Biochemist: The surface this nanobody covers is a largely helical face of an HTH HARE-type domain-containing protein from the Bacteroidota/Chlorobiota group, with charged and nonpolar side chains intermingled.

The target sequence is: MKDTKIQTLHPDADKINKLISLEKYEVIRSAILDILQKGPLSHTDLMEAIHQHIHGHFSGNAQWYGETVKLDLEARNVIQRSKAKPPLYSLVSIG

The starting nanobody is: QVQLQESGGGLVQPGGSLRLSCAASGTINIYGSLGWYRQAPGKERELVASIFGVDDAFYAESVEGRFTISRDNVKNTLYLQMNSLKPEDTAMYYCRDFLTNSWGQGTQVTVSS

The predicted pose of the binder on its target:
Amino acid sequence: MKDTKIQTLHPDADKINKLISLEKYEVIRSAILDILQKGPLSHTDLMEAIHQHIHGHFSGNAQWYGETVKLDLEARNVIQRSKAKPPLYSLVSIG
Amino acid sequence: QVQLQESGGGLVQPGGSLRLSCAASGTINIYGSLGWYRQAPGKERELVASIFGVDDAFYAESVEGRFTISRDNVKNTLYLQMNSLKPEDTAMYYCRDFLTNSWGQGTQVTVSS
Repeated sequence: MKDTKIQTLHPDADKINKLISLEKYEVIRSAILDILQKGPLSHTDLMEAIHQHIHGHFSGNAQWYGETVKLDLEARNVIQRSKAKPPLYSLVSIG
Repeated sequence: QVQLQESGGGLVQPGGSLRLSCAASGTINIYGSLGWYRQAPGKERELVASIFGVDDAFYAESVEGRFTISRDNVKNTLYLQMNSLKPEDTAMYYCRDFLTNSWGQGTQVTVSS
């Protein structure tokens, strides 16, 4: 059965991100946005939070998909990366 | 927990239109994605449309231009407007809340001359 795909974006304009299942994109996107409503997180903490959030209802490497979708959401200005060390990711204000 | 209930399926001639509804029991998280799947007999379920945020929608190539997904956050309802229906659109249609991994029971759409 043909699976619908989405070409994810990369925040660096000269880089190409991954082509992934639209279904997996939507699961991970939903998780990231729900998690970050509670406050900013580092990359490592966000990947762990995604893993815990989708445990038991996601087929695939949660951290690989987490990084892929995080980059996409950053490129779309849905989430933003702080200048802190380590960088923190947070929701961009949604009017 | 979100409980989802589809309605609006039925028998329709090729070229016809149907509007499916998916009512949610409880508040749908506006940051979560919602989607419509379909499953024809003997086939795997496939995602045909999804929506996130207010207006960001994606469609399977097979339904692009014919189907429109939308949501009404006041009524807690997801819609699928299906136009120019074809026999190959015949399937059980399910809605899904990706955030909670909740599914409806399905509504049958049959497109037959």

How do we judge edits to it?

Structural biologist: Every structure and binding effect here is a prediction, not a measurement. We compare each design with the template, meaning the best design so far. Numbering runs sequentially along each chain, without an antibody scheme.

Biochemist: True or false: editing the binder's Phe98 to Ile, in CDR3, changes predicted binding very little.

Structural biologist: True, and the template stays. Either side chain rests against target Glu26 and Val27, suggesting that nonpolar bulk suffices without a ring. Elsewhere the framework gains hydrogen bonds to target Lys2 while losing its hydrogen bond to target Glu23.

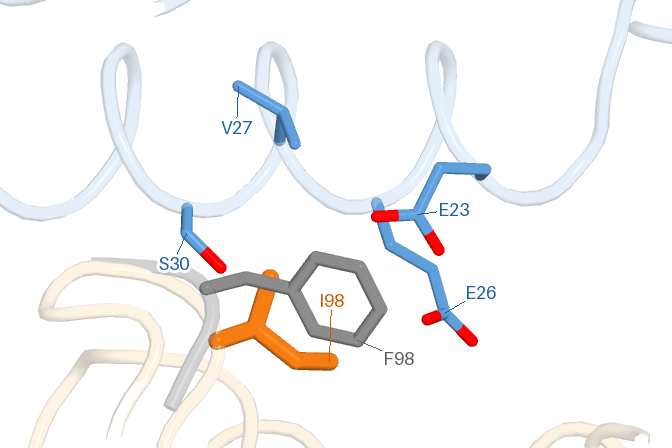
Phe98 to Ile beside target Glu26 and Val27, with the old side chain gray, the new one orange and target residues blue. Here and below, any dashes link polar atoms that lie close in one sampled model; the description keeps to bonds found in a majority of the models.

Biochemist: Does pairing Gly53 to Thr with Phe58 to Leu, both in CDR2, sacrifice binding strength?

Structural biologist: Yes, predicted strength falls, so neither is kept. In the template, Gly53 has no consistent partner, while Phe58 lies against target Ile6, Leu22 and Tyr25. This design cannot be placed reliably on the target, and alone it cannot tell us which edit is responsible.

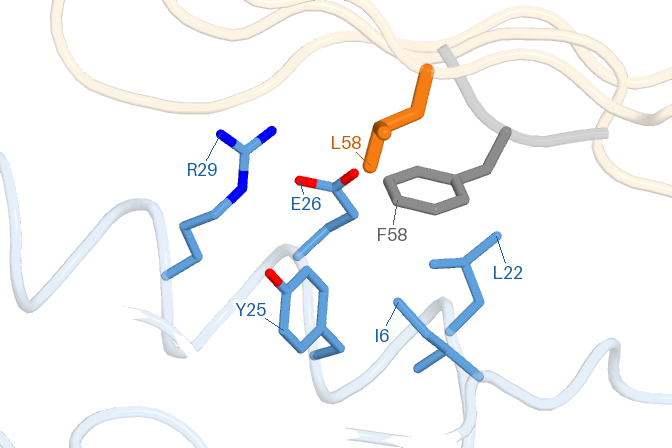
Phe58 to Leu, with target Ile6, Leu22 and Tyr25.

Biochemist: If we introduce Phe52 to Glu in CDR2, should we expect improvement?

Structural biologist: No, expect a decline, so Phe52 stays. Its ring lies against target Arg29. Glutamate might seem a natural partner for arginine, but no dependable binding arrangement emerges. I infer that a broad ring suits this spot better than a negative charge.

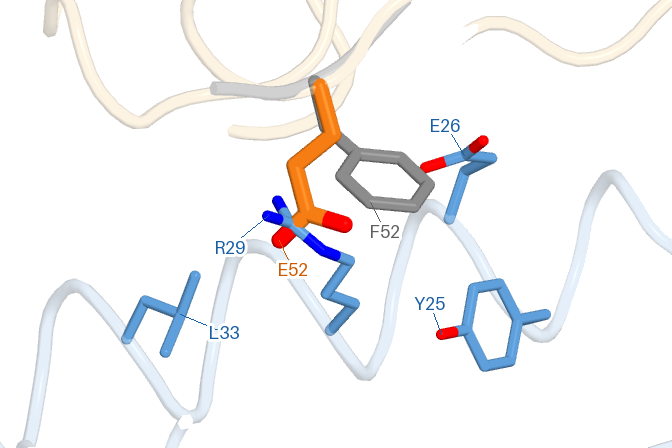
Phe52 to Glu, laid onto the template's pose near target Arg29 and Leu33.

Biochemist: True or false: Asn101 to Tyr, in CDR3, makes little difference.

Structural biologist: False; predicted binding improves greatly, and this becomes the template. Asparagine only grazes target His57. Tyrosine packs against target His53 and His57 and hydrogen-bonds to both the side chain and backbone of His53. The larger residue apparently engages a surface that asparagine hardly reaches.

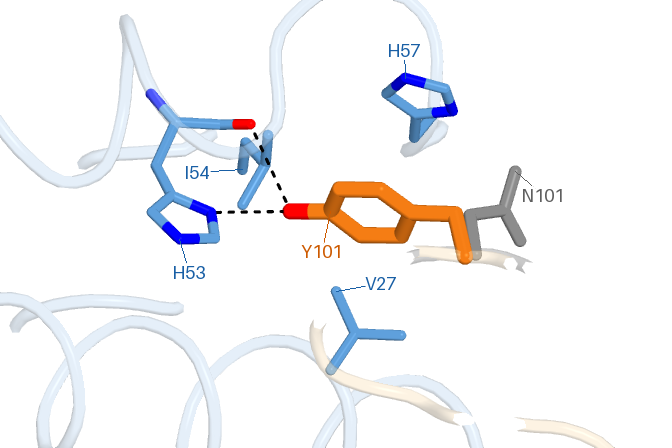
Asn101 to Tyr, with target His53 and His57.

Biochemist: Does Leu99 to Ser, also in CDR3, cost binding strength?

Structural biologist: Yes, the predicted loss is large, and we keep leucine. It covers target Ser30 and Asp34, whereas serine merely brushes target Ser30 and His53. Binder Phe98 also loses its packing against target Glu23. Even this polar stretch of helix seems to favor nonpolar bulk.

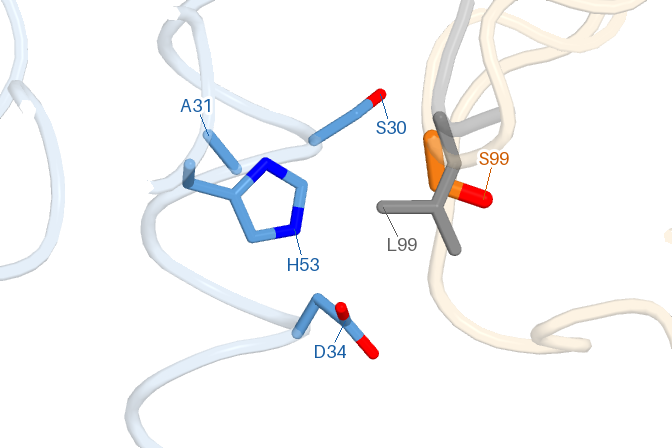
Leu99 to Ser, with target Ser30, Asp34 and His53.

Biochemist: Should we expect a better binder from Phe52 to Trp together with Phe58 to Leu?

Structural biologist: No, expect a decline; the template stands. Trp52 meets target Arg29 and Leu33, just as the template's phenylalanine does. Leu58 retains target Leu22 but loses Ile6. That makes position 58 the likelier cause, though the pair cannot settle it.

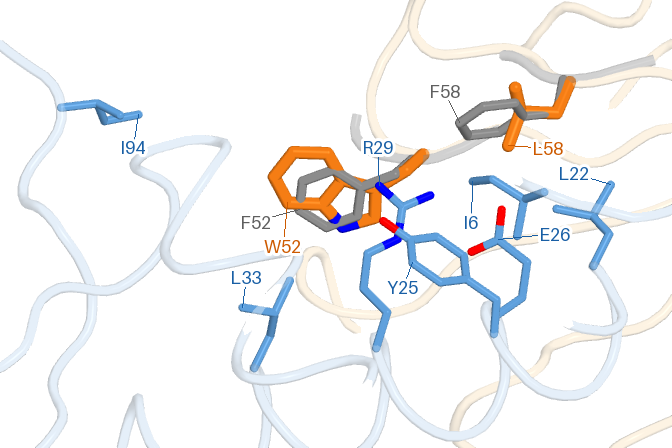
Phe52 to Trp and Phe58 to Leu, with target Ile6, Leu22, Arg29 and Leu33.

Biochemist: True or false: Phe58 to Leu alone leaves binding much the same.

Structural biologist: False; modelled binding deteriorates sharply, so the edit is dropped. Again leucine touches target Leu22 without reaching Ile6, on a strand of the target. The shorter side chain probably cannot span this hydrophobic patch, and a new contact between binder Glu44 and target Met1 does not compensate.

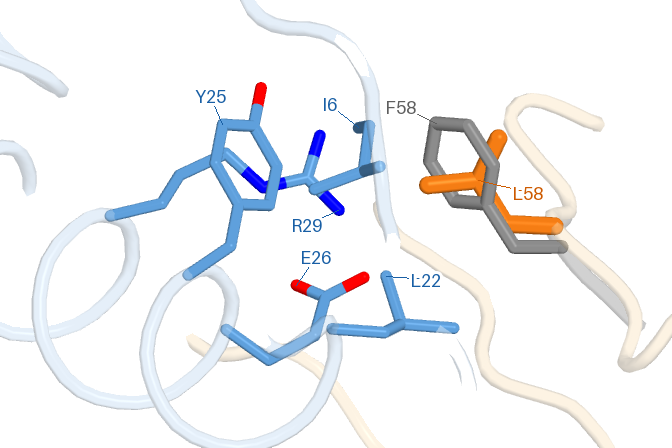
Phe58 to Leu, with target Ile6 and Leu22.

Biochemist: Does Gly53 to Thr alone sacrifice strength?

Structural biologist: No, predicted strength is preserved, though without a gain the template keeps glycine. Neither residue makes lasting contact with the target. This points to Leu58 as the liability when those edits are paired.

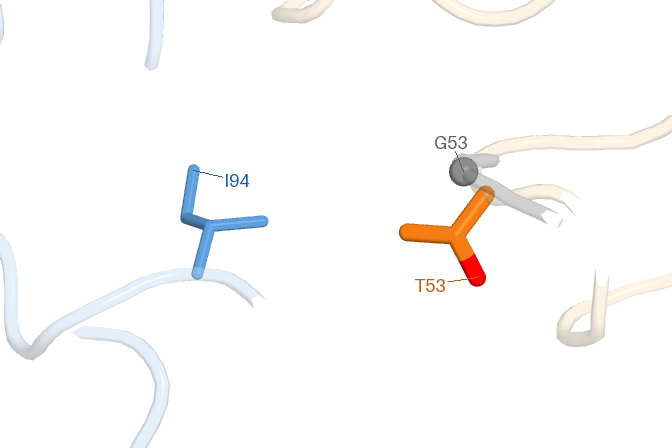
Gly53 to Thr, with target Ile94.

Biochemist: If we combine Leu99 to Asn with Tyr101 to Ser, should the binder improve?

Structural biologist: No, expect a steep decline, and neither carries forward. The design has no trustworthy placement. It replaces both the leucine covering target Ser30 and Asp34 and the ring against target His53 and His57, so lost packing is plausible, but I cannot divide the blame.

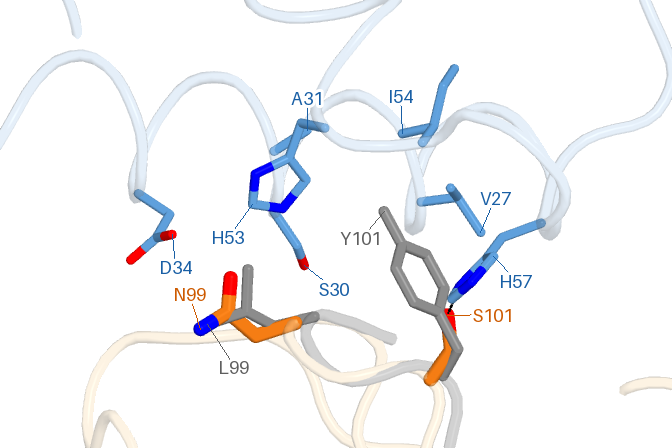
Leu99 to Asn and Tyr101 to Ser, with target Ser30, Asp34, His53 and His57.

Biochemist: True or false: Ser50 to Lys, in CDR2, hardly affects binding.

Structural biologist: False; predicted binding is far weaker, so serine stays. It sits against target Glu26 and hydrogen-bonds to it. With lysine, the complex is too uncertain to read. Despite its complementary charge, lysine may be too long for the space.

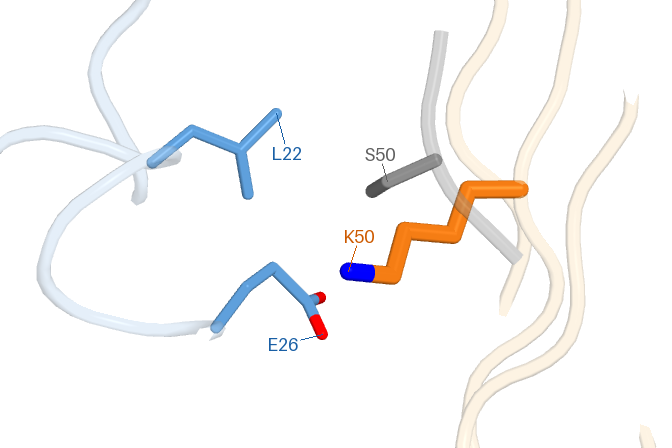
Ser50 to Lys, with target Leu22 and Glu26.

Biochemist: Does Phe52 to Trp plus Tyr101 to Trp give up binding strength?

Structural biologist: No, predicted strength improves, and both enter the template. Trp52 still lies against target Arg29 and Leu33. Trp101 gives up tyrosine's hydrogen bonds but keeps packing against target His53 and His57, adding Val27 and Ile54. Wider hydrophobic coverage may explain the gain, although neither edit is isolated.

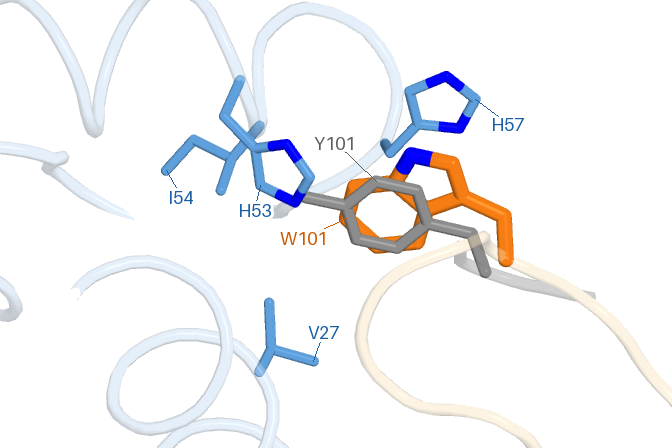
Tyr101 to Trp, with target Val27, His53, Ile54 and His57.

Biochemist: Should we expect improvement from Ser33 to Lys in CDR1, together with Phe98 to Tyr?

Structural biologist: No, expect a large decline; both are discarded. In the template, Ser33 hydrogen-bonds to target Glu26, with a backbone hydrogen bond to target Ser30, while Phe98 covers target Glu23, Glu26 and Val27. Either edit could crowd that helix, but there is no reliable pose to show it.

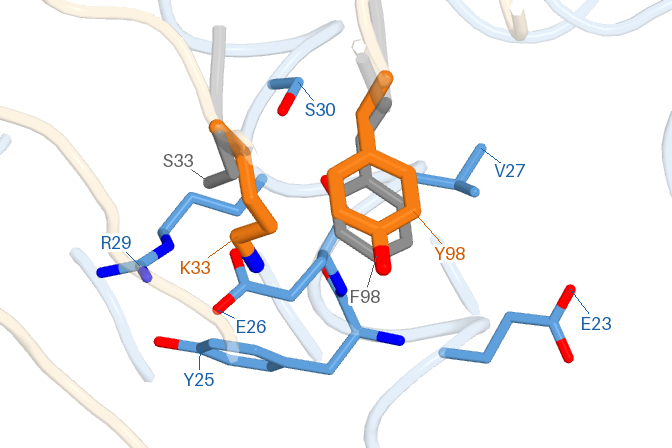
Ser33 to Lys and Phe98 to Tyr, laid onto the template's pose near target Glu23, Glu26 and Ser30.

Biochemist: True or false: Trp101 to Val changes binding very little.

Structural biologist: False; computed binding deteriorates badly, and tryptophan stays. Its rings span target Val27, His53, Ile54 and His57, whereas the valine design finds no convincing fit. Being hydrophobic is apparently insufficient here without the reach of a large ring.

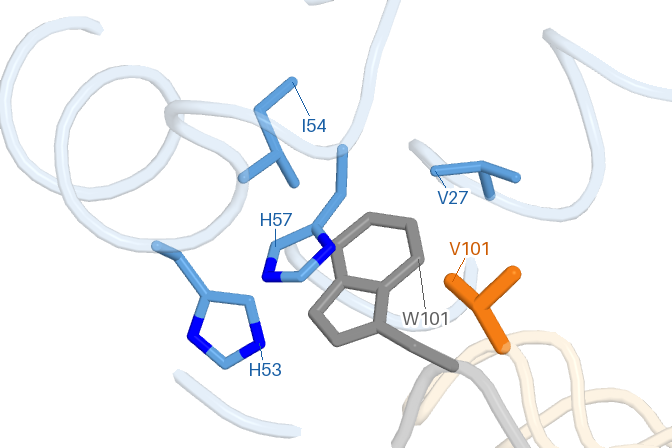
Trp101 to Val, with target Val27, His53, Ile54 and His57.

Biochemist: Does Ser33 to Ile sacrifice strength?

Structural biologist: Yes, a great deal in the prediction, so we retain serine. Isoleucine has no hydroxyl to offer target Glu26 and adds branched bulk beside the helix. Either could matter, since the new contacts cannot be established.

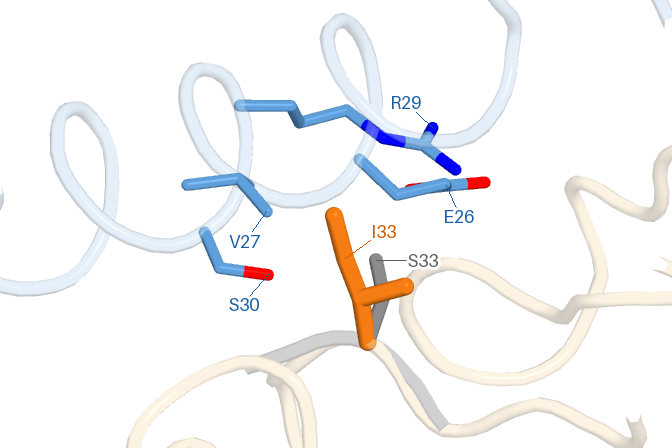
Ser33 to Ile, laid onto the template's pose near target Glu26 and Ser30.

Biochemist: If we introduce Tyr31 to Glu in CDR1, should we expect a gain?

Structural biologist: No, expect no meaningful change, and the template holds. Tyrosine lies across target Leu33, Asp34, Gln37 and Leu91; glutamate instead makes a backbone hydrogen bond with target Arg29. Binder Asp56 loses its salt bridge to that arginine, while binder Trp52 trades target Leu33 for Arg76 and binder Leu99 gains target His53. The contacts do not clearly explain why this evens out.

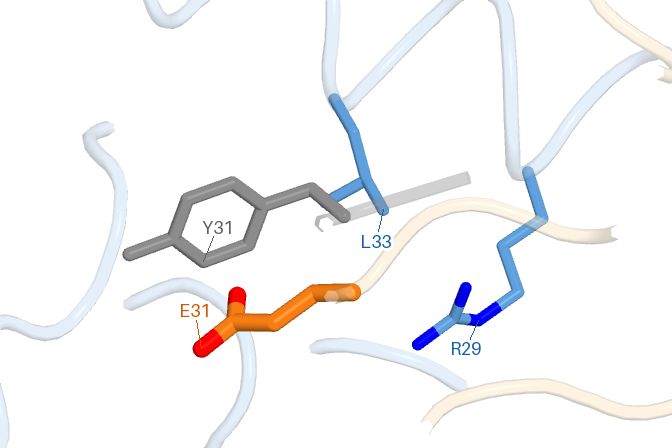
Tyr31 to Glu near target Arg29 and Leu33, with the old binder laid onto the new pose.

Biochemist: True or false: Tyr31 to Ala with Ser33 to Tyr has little effect.

Structural biologist: False; predicted binding falls sharply, and neither is adopted. No credible complex emerges. Since position 31 tolerates losing its ring to glutamate, I suspect the bulky tyrosine where serine meets target Glu26, though alanine may contribute.

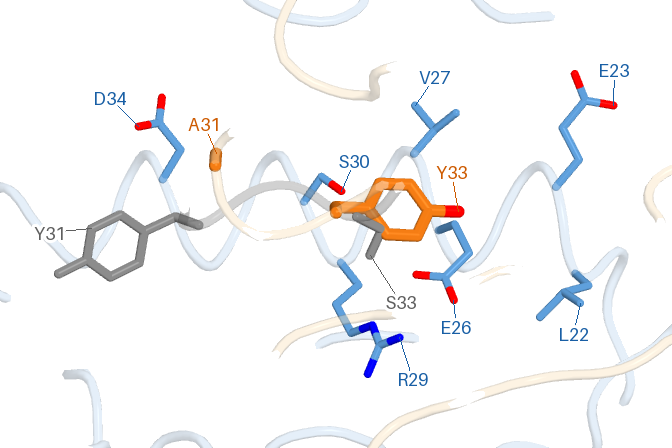
Tyr31 to Ala and Ser33 to Tyr, laid onto the template's pose near target Glu26, Ser30 and Asp34.

Biochemist: Does Ser33 to Gln weaken binding?

Structural biologist: Yes, predicted binding is much weaker, so serine remains. Glutamine could in principle hydrogen-bond to target Glu26 as serine does, yet this design has no well-defined placement. With both polar and nonpolar replacements faring poorly, size looks like the constraint.

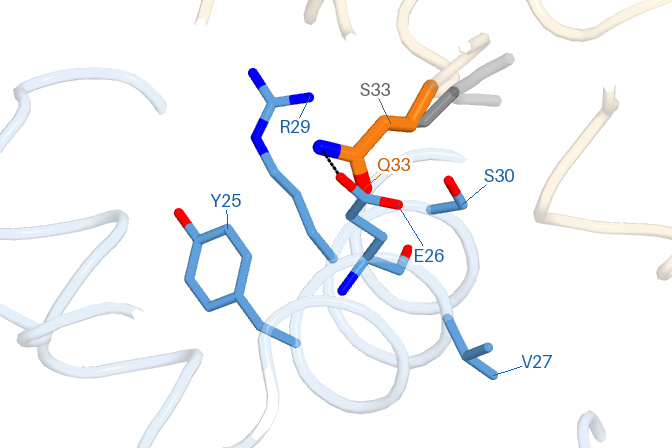
Ser33 to Gln, with target Glu26, Arg29 and Ser30.

Biochemist: If we introduce Phe58 to Arg, should we expect the binder to improve?

Structural biologist: Yes, improvement is expected, and this becomes the template. Arginine loses phenylalanine's contact with target Tyr25 but keeps Ile6 and Leu22, so its long chain seems to provide the reach leucine lacks. It also sits near the like charges of target Arg29 and Arg76, which should be unfavorable. The contacts leave the gain unexplained.

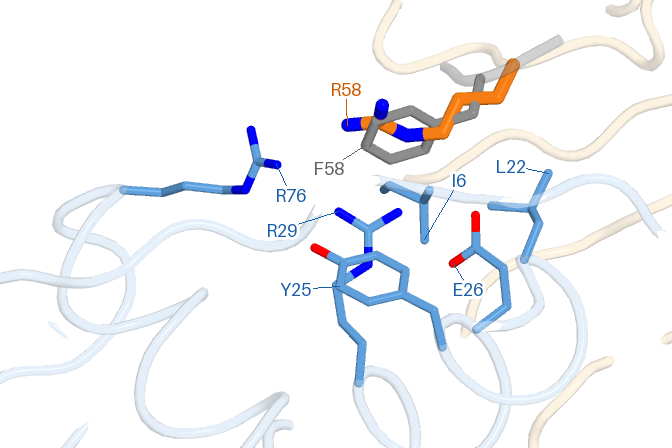
Phe58 to Arg, with target Ile6, Leu22, Arg29 and Arg76.

Biochemist: Which design is best overall?

Structural biologist: That one, carrying Phe52 to Trp, Phe58 to Arg and Asn101 to Trp. It is predicted to bind far better than the starting nanobody, with a confidently modelled interface.

Its sequence is: QVQLQESGGGLVQPGGSLRLSCAASGTINIYGSLGWYRQAPGKERELVASIWGVDDARYAESVEGRFTISRDNVKNTLYLQMNSLKPEDTAMYYCRDFLTWSWGQGTQVTVSS

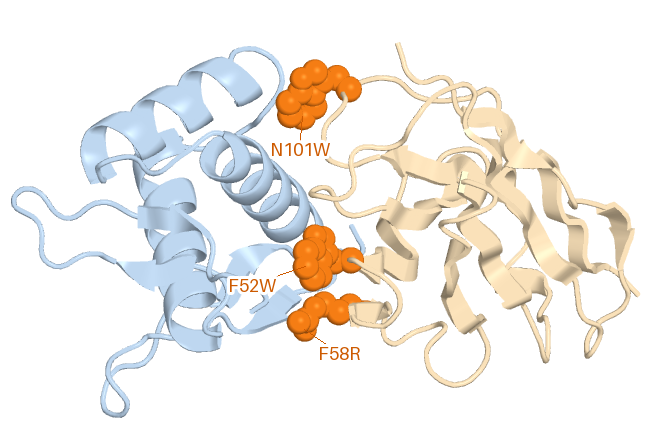
The whole final complex, with the target pale blue, the binder pale orange and side chains that differ from the start as orange spheres.

Biochemist: So what does this target want from a binder?

Structural biologist: The predictions favor substantial packing groups around small polar ones. On the binder, that means a large aromatic at 101 against target His53 and His57, leucine at 99 over target Ser30 and Asp34, and an aromatic at 52 against target Arg29. Position 58 does best when it reaches both target Ile6 and Leu22, with arginine ahead of phenylalanine. Serines at 33 and 50 supply hydrogen bonds to target Glu26.

Binder Tyr37 and Arg96 engage target Glu23, though their importance is untested. There is some freedom at binder positions 31, 53 and 98, which accept glutamate, threonine and isoleucine respectively. The predictions argue against enlarging either serine, putting small residues at 99 or 101, using leucine at 58, or adding a charge merely because its opposite lies nearby.